# Minibinder mutations against a Blastococcus IPT/TIG domain-containing protein

The target is an IPT/TIG domain-containing protein from Blastococcus.

Target sequence: MSEPGVLELGTGFRDDDVSVLVDGREVWSAAGVTTDYSVGLAAVVPLPATGPGEIEVRVGDRARGTRQVQGQAAAGPLRLRCDLDPAGAMALGTAPEGPVF

Starting binder: SRFRELYRQFLPLVRRRIRAFAERHGGDVSRAEIRELLRKLVKVLVQKFGLPEESFDVIMRDLDRRFLGEN

Modelled complex:
């Protein structure tokens, strides 16, 4: 099996209902998503292995964001990270490649 | 190998997380609490890098030996 892409759900999650969509199709959801600050993450979400597309993250009715991705780059599978600031604003971008979390 | 390199980078992260965890709790943390933190960190490693499922137990045994003094 090829190495899958991942989306890290990082800081700022507080008992949230989270949905992750690829090109409008939900690929992951969970209730009660809460950041574990001893680890620095709330969850690790597997993403489809390849392909360009749009990633969308929905956090209840308080936050939503999208990011266009070009599929697997020469540097390997997708590594994305989603963080929420205290006001609920979403940052959805590139995660570190190494074991940094 | 790729795993050896990942693991070499992972160990310093584990040390930092244990230290930070202990400092947050005034230095009075049980071995069971540290082991639970280790389980969480290893779960993230396995998930983030798509490691084989059997890797979890192998890594946990090594971390128990290194940080908790158990076989």
């Amino acid at each position: 099996m090829s190495e899958p892409g991942v989306l890290e759900l990082g800081t700022g999650f507080r008992d949230d209902d989270v949905s992750v969509l690829v090109d409008g199709r939900e690929v992951w959801s969970a209730a009660g998503v809460t950041t574990d600050y001893s680890v620095g993450l709330a969850a690790v979400v597997p993403l489809p292995a390849t392909g360009p597309g749009e990633i969308e993250v929905r956090v209840g009715d308080r936050a939503r964001g999208t990011r266009q991705v070009q599929g697997q780059a020469a540097a390997g599978p997708l590594r994305l990270r989603c963080d929420l600031d205290p006001a609920g604003a979403m940052a959805l971008g590139t995660a570190p490649e190494g074991p940094v979390f | 190998s790729r795993f050896r390199e990942l693991y070499r980078q992972f160990l310093p992260l584990v040390r930092r997380r244990i230290r930070a965890f202990a400092e947050r709790h005034g230095g009075d943390v049980s071995r069971a609490e540290i082991r639970e933190l280790l389980r969480k960190l290893v779960k993230v490693l396995v998930q983030k890098f798509g490691l084989p499922e059997e890797s979890f137990d192998v890594i946990m045994r090594d971390l128990d030996r290194r940080f908790l003094g158990e076989n």

All structures here are computed rather than measured, as is every judgment of whether a mutation helps, harms or maintains binding.

## 1. Arg17 and Phe49

Swapping in p.Arg17Lys + p.Phe49Val is predicted to leave the binder much weaker than the parent sequence (the best design so far), with no reliable docked structure. In the parent, Arg17 on helix 1 hydrogen-bonds to the backbone of target Val39 and Phe101, while Phe49 on helix 2 lies against target Glu97, Gly98 and Pro99. Lysine offers fewer hydrogen-bond donors and valine less surface, so either could be responsible.

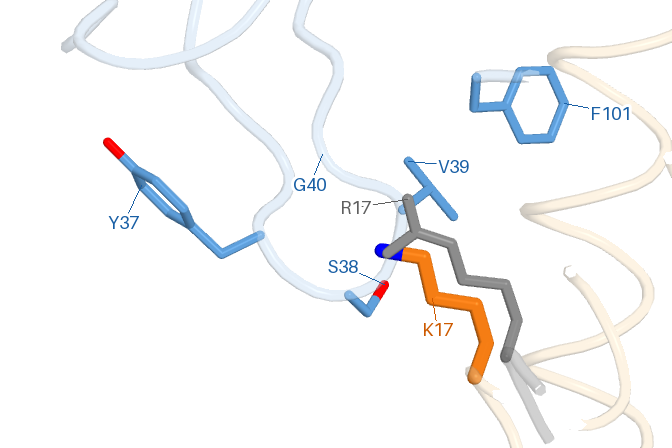
The binder's p.Arg17Lys beside target Tyr37 to Gly40 and Phe101, with the old side chain gray, the new one orange and target residues blue. Only one of the repeated predictions is pictured each time, with dashes for its possible hydrogen bonds; the description keeps to bonds found in a majority of the models.

## 2. Arg24

Predicted binding after p.Arg24Trp deteriorates. The binder's Arg24, on helix 1, only grazes target Tyr37 and Ser38, and the variant cannot be placed with confidence. A rigid aromatic may suit this edge poorly, though such faint contacts explain little.

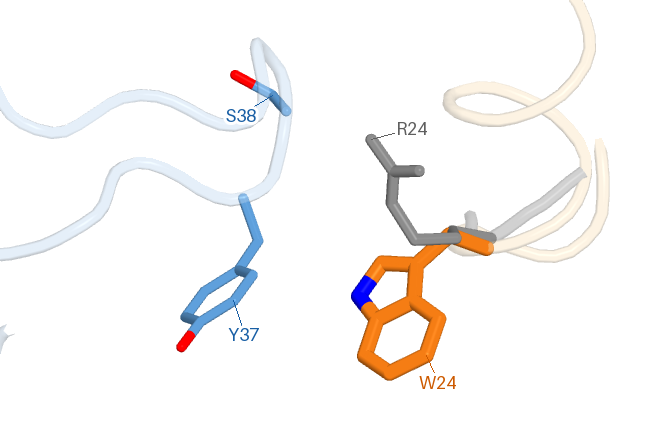
The binder's p.Arg24Trp near target Tyr37 and Ser38.

## 3. Leu37

p.Leu37Ala is expected to weaken binding greatly. Leu37, on binder helix 2, rests against target Ser38, and with alanine the binding mode becomes uncertain. A methyl group is probably too short to support this target loop.

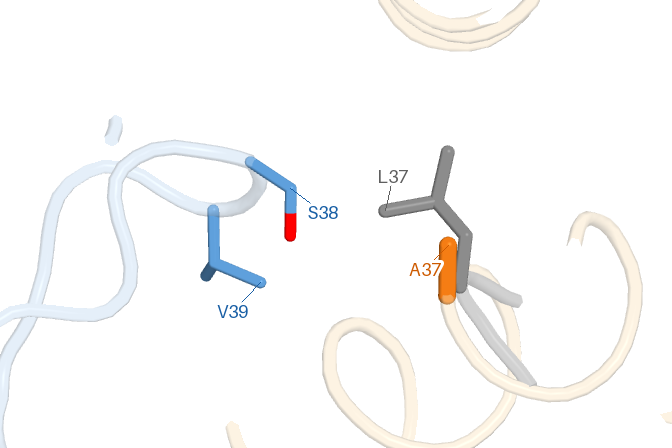
The binder's p.Leu37Ala, overlaid on the parent's pose, with target Ser38 and Val39.

## 4. Arg24 and Leu45

p.Arg24Lys + p.Leu45Ala likely makes the binder far looser than the parent, and no dependable complex emerges. Arg24 skims target Tyr37 and Ser38, and Leu45 on helix 2 skims target Pro99 and Phe101. Lysine keeps the charge, whereas alanine removes hydrophobic bulk that may brace the helices, but the two effects are not separated.

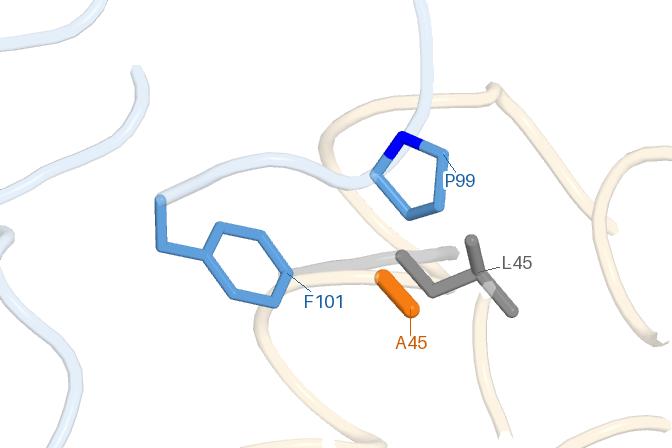
The binder's p.Leu45Ala near target Pro99 and Phe101.

## 5. Leu6 and Lys48

Computed binding under p.Leu6Lys + p.Lys48Glu is severely impaired, and the docking is unreliable. In the parent, Leu6 on helix 1 contacts target Pro99. Lys48 on helix 2 forms a salt bridge with target Glu8 and hydrogen-bonds to the backbone of target Pro96 and Gly98. Glutamate would repel Glu8 and cannot donate those bonds, while lysine at position 6 brings charge to a nonpolar contact. Both may contribute.

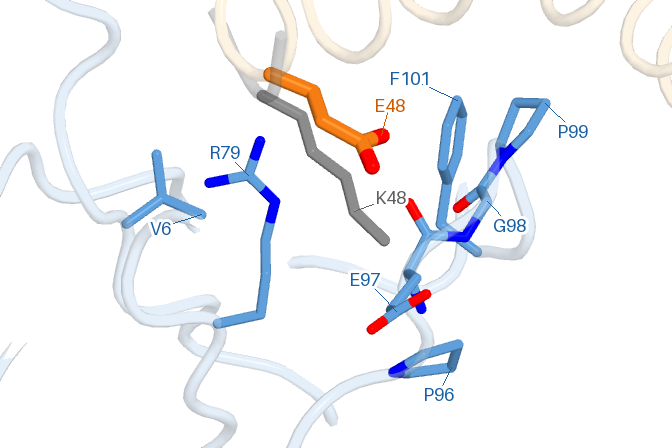
The binder's p.Lys48Glu, overlaid on the parent's pose, with target Val6, Arg79, Pro96 to Pro99 and Phe101.

## 6. Val29

Swapping in p.Val29Ala should leave the binder about as good as the parent. Neither side chain at this loop position touches the target consistently. Binder Phe21 loses its contact with target Ser38 at no evident cost, and the parent is retained.

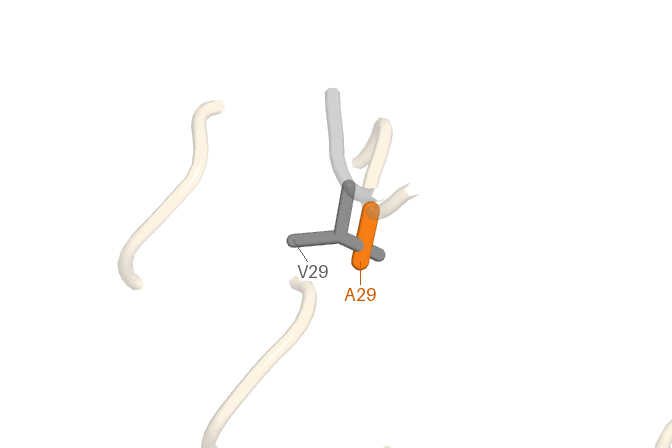
The binder's p.Val29Ala, with no target residue close enough to draw.

## 7. Leu13 and Arg17

Modelled binding after p.Leu13Val + p.Arg17Asn deteriorates sharply, leaving no trustworthy pose. The parent's Leu13, on helix 1, sits against target Phe101, whose backbone also accepts a hydrogen bond from Arg17. Both replacements are shorter and may fall short of it.

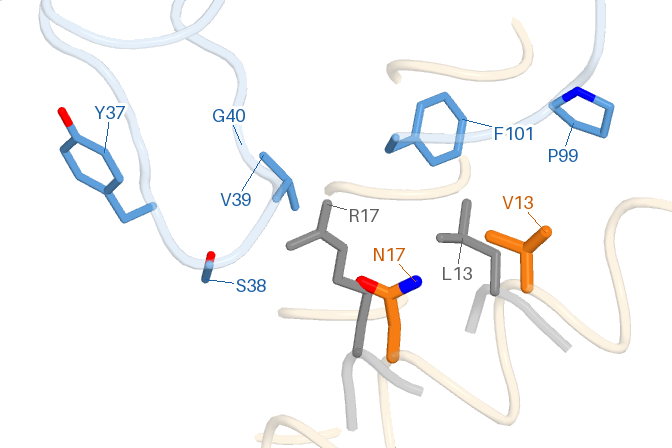
The binder's p.Leu13Val + p.Arg17Asn with target Tyr37 to Gly40, Pro99 and Phe101.

## 8. Leu13 and Arg17

p.Leu13Met + p.Arg17Gln is expected to weaken binding greatly, again without a credible pose. Methionine stays hydrophobic and could plausibly still meet target Phe101, but glutamine lacks arginine's reach and charge. Arg17's bridge between target Val39 and Phe101 is therefore a suspect, although this residue is never mutated alone.

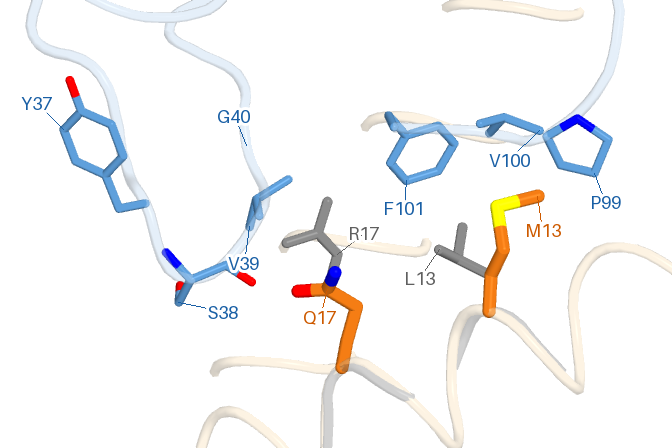
The binder's p.Leu13Met + p.Arg17Gln, overlaid on the parent's pose, with target Tyr37 to Gly40 and Pro99 to Phe101.

## 9. Glu53

p.Glu53Ala likely makes the binder neither tighter nor looser, and the parent stays. This helix 3 position has no lasting target contact before or after, so its charge seems dispensable. Binder Phe21 again parts from target Ser38.

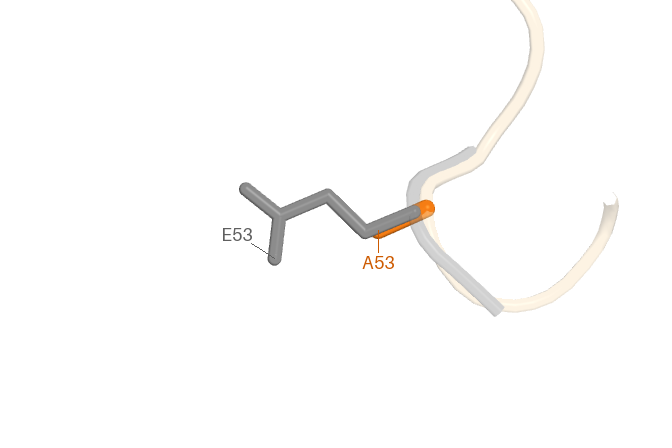
The binder's p.Glu53Ala, with no target residue within drawing range.

## 10. Lys40

Predicted binding under p.Lys40Tyr is heavily impaired, and the binder's placement becomes doubtful. Lys40, on helix 2, pairs its charge with target Asp36 and lies along target Val39. Tyrosine cannot make that salt bridge, and its ring may fit badly where a flexible chain lay.

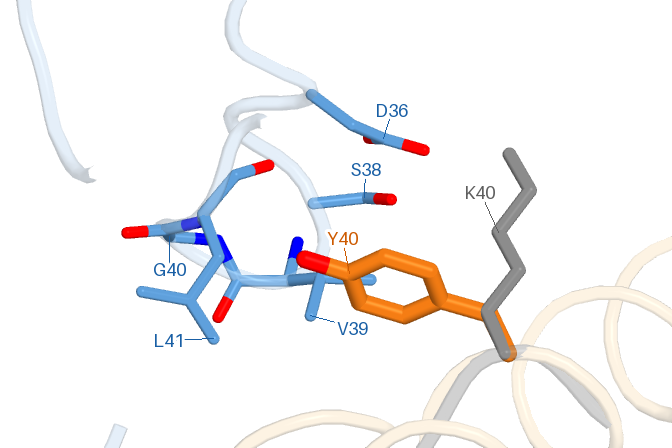
The binder's p.Lys40Tyr, overlaid on the parent's pose, with target Asp36 and Ser38 to Leu41.

## 11. Leu38 and Val46

Swapping in p.Leu38Met + p.Val46Leu is predicted to make the binder stronger. Neither helix 2 position steadily contacts the target in either design, and packing is actually lost between binder Arg17 and target Val39 and between binder Phe21 and target Ser38. The contacts do not explain the gain, which may come from better packing within the binder. Both mutations enter the parent sequence.

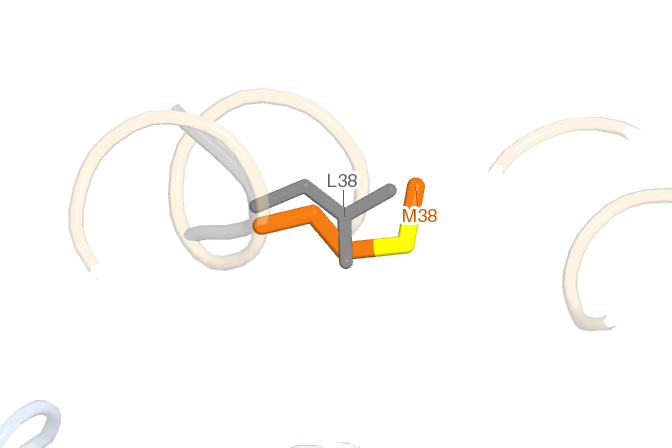
The binder's p.Leu38Met, with no target residue near enough to show.

## 12. Leu37 and Phe49

Computed binding after p.Leu37Ile + p.Phe49Tyr deteriorates markedly. Where Leu37 packs against target Ser38, isoleucine only brushes Ser38 and Val39. Tyr49 keeps target Gly98 and Pro99 and adds a hydrogen bond to the Gly98 backbone, but loses Glu97. Binder Arg17 regains target Val39, while binder Lys48 loses packing with target Glu8 and hydrogen bonds to target Pro96 and Val100. Either the altered branching or a hydroxyl that disturbs Lys48 could be at fault.

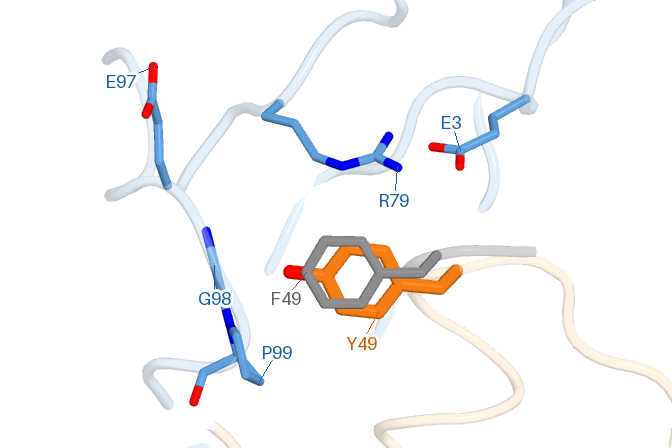
The binder's p.Phe49Tyr with target Glu3, Arg79 and Glu97 to Pro99.

## 13. Gly50

p.Gly50Leu is expected to weaken binding. The binder's loop glycine hardly reaches target Pro4, whereas leucine packs against target Pro4 and Val6. Binder Leu13 also gains target Pro99, and Arg17 trades its hydrogen bond to target Val39 for bonds to Tyr37 and Ser38. However, binder Arg2 loses its salt bridge with target Glu3, and Lys48 its bond to target Pro96. The added bulk may shift the binder, or the turn may need glycine's flexibility.

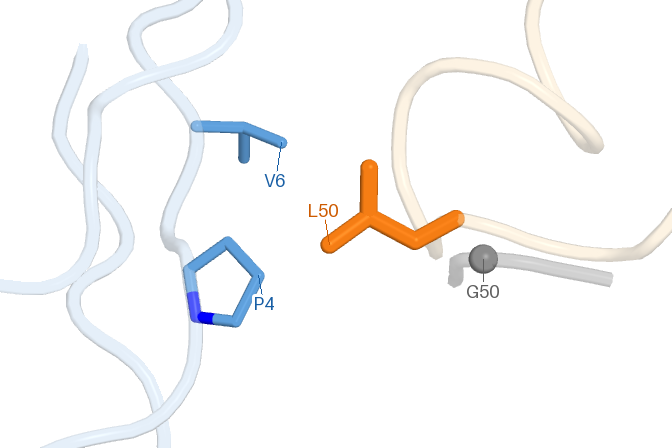
The binder's p.Gly50Leu with target Pro4 and Val6.

## 14. Val29

p.Val29Ala, now on the updated parent, likely leaves the binder about equally tight and is not adopted. The loop residue still has no stable target contact. This time binder Phe21 gains its contact with target Ser38, which suggests that this interaction comes and goes with little consequence.

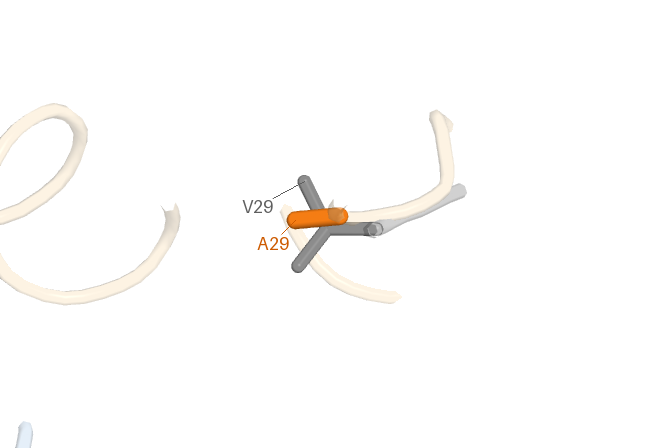
The binder's p.Val29Ala, with no target residue close enough to appear.

## 15. Leu13

Predicted binding under p.Leu13His is greatly improved. Leucine contacts target Phe101, while histidine contacts both Val100 and Phe101. Its flat, polar ring may suit this partly exposed end of the target chain better. Binder Arg17 and Phe21 recover their packing with target Val39 and Ser38, respectively. Binder Lys48 moves its packing from target Glu8 to Arg79 but keeps the Glu8 salt bridge. His13 joins the parent sequence.

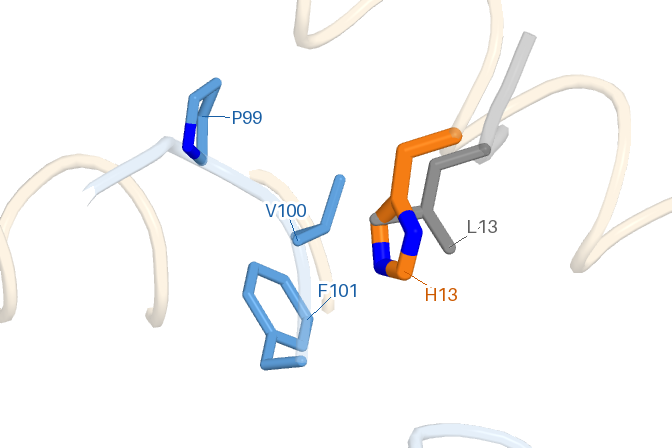
The binder's p.Leu13His with target Pro99, Val100 and Phe101.

## 16. Leu6

Swapping in p.Leu6Thr is predicted to leave the binder weaker. Threonine still meets target Pro99, but binder Phe49 loses the contact it has with target Glu3 in the current parent. The smaller, more polar side chain probably gives this hydrophobic cluster less support.

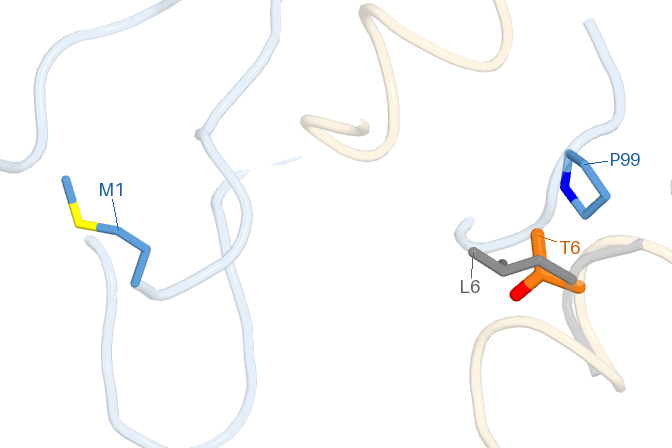
The binder's p.Leu6Thr with target Met1 and Pro99.

## 17. Lys48 and Leu51

Modelled binding after p.Lys48Gln + p.Leu51Val deteriorates steeply, with no convincing docked structure. The parent's Lys48 pairs with target Glu8 and hydrogen-bonds to the backbone of target Pro96, Gly98 and Val100, while Leu51, in a loop, has no regular target contact. As in step 5, losing the positive charge is a plausible cause, though an effect of Val51 on the fold cannot be excluded.

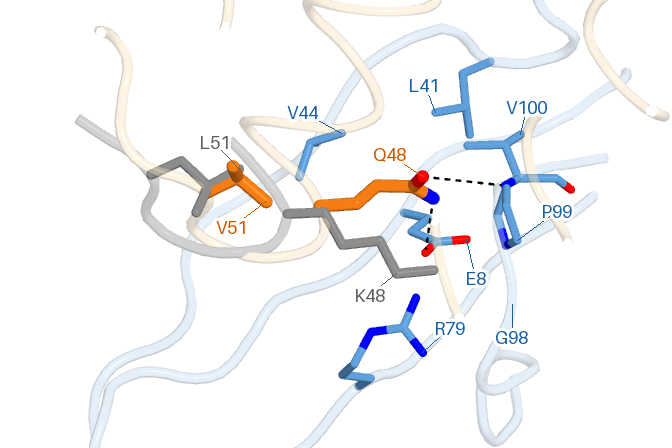
The binder's p.Lys48Gln + p.Leu51Val with target Glu8, Leu41, Val44, Arg79 and Gly98 to Val100.

## 18. Arg16 and Phe49

p.Arg16Lys + p.Phe49Lys is expected to weaken binding substantially. Position 16, on helix 1, gives up a marginal contact with target Val100. Lys49 forms a salt bridge with target Glu3 and touches Phe101, but it leaves Gly98 and Pro99 and approaches the like-charged Arg79. Binder Leu6 gains target Phe101, yet Gln9 and Phe10 lose target Pro99, and Arg17 loses its hydrogen bond to Phe101. The new charge pair apparently cannot offset the disrupted packing.

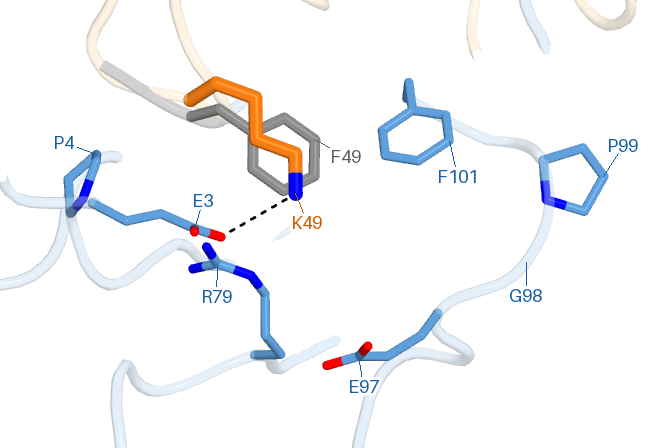
The binder's p.Phe49Lys with target Glu3, Pro4, Arg79, Glu97 to Pro99 and Phe101.

## What the target wants

The best design comes from step 15 and carries p.Leu13His + p.Leu38Met + p.Val46Leu. It has a confidently modelled interface and is predicted to bind far better than the starting binder.

Final sequence: SRFRELYRQFLPHVRRRIRAFAERHGGDVSRAEIRELMRKLVKVLLQKFGLPEESFDVIMRDLDRRFLGEN

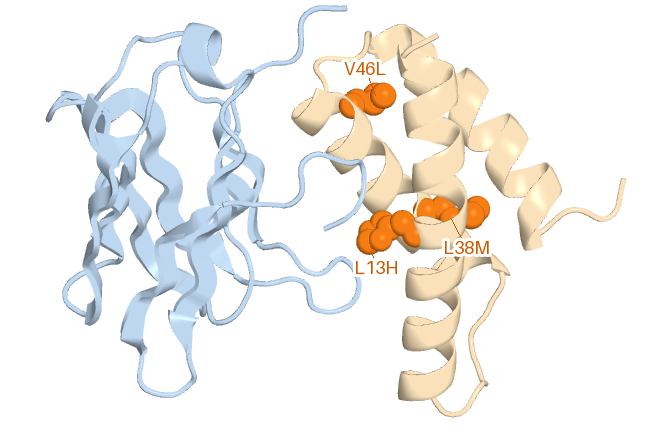
The final complex, with the target pale blue, the binder pale orange and side chains that differ from the start as orange spheres.

The predictions favor a binder that encloses the target's Gly98 to Phe101 tail. Binder Leu6, Gln9, Phe10 and Phe49 surround Pro99, while Leu41 and Val44 supply hydrophobic surface for Phe101. Histidine outperforms leucine at binder position 13, where it also reaches target Val100. Leucine is preferred at binder position 37, against target Ser38, and methionine at 38 with leucine at 46 helps as a pair without steady target contact.

Long, positively charged side chains appear to anchor the binder: Lys40 at target Asp36, Lys48 at target Glu8 and the tail's backbone, and Arg17 between target Val39 and Phe101. The evidence for Arg17, Lys48 and Phe49 comes only from paired mutations.

The predictions argue against removing these charges, replacing Phe49, shrinking Leu6 or Leu37, and placing tryptophan at binder position 24 or leucine at 50. A new contact does not appear worthwhile when it comes at the cost of the existing hold on the target's tail.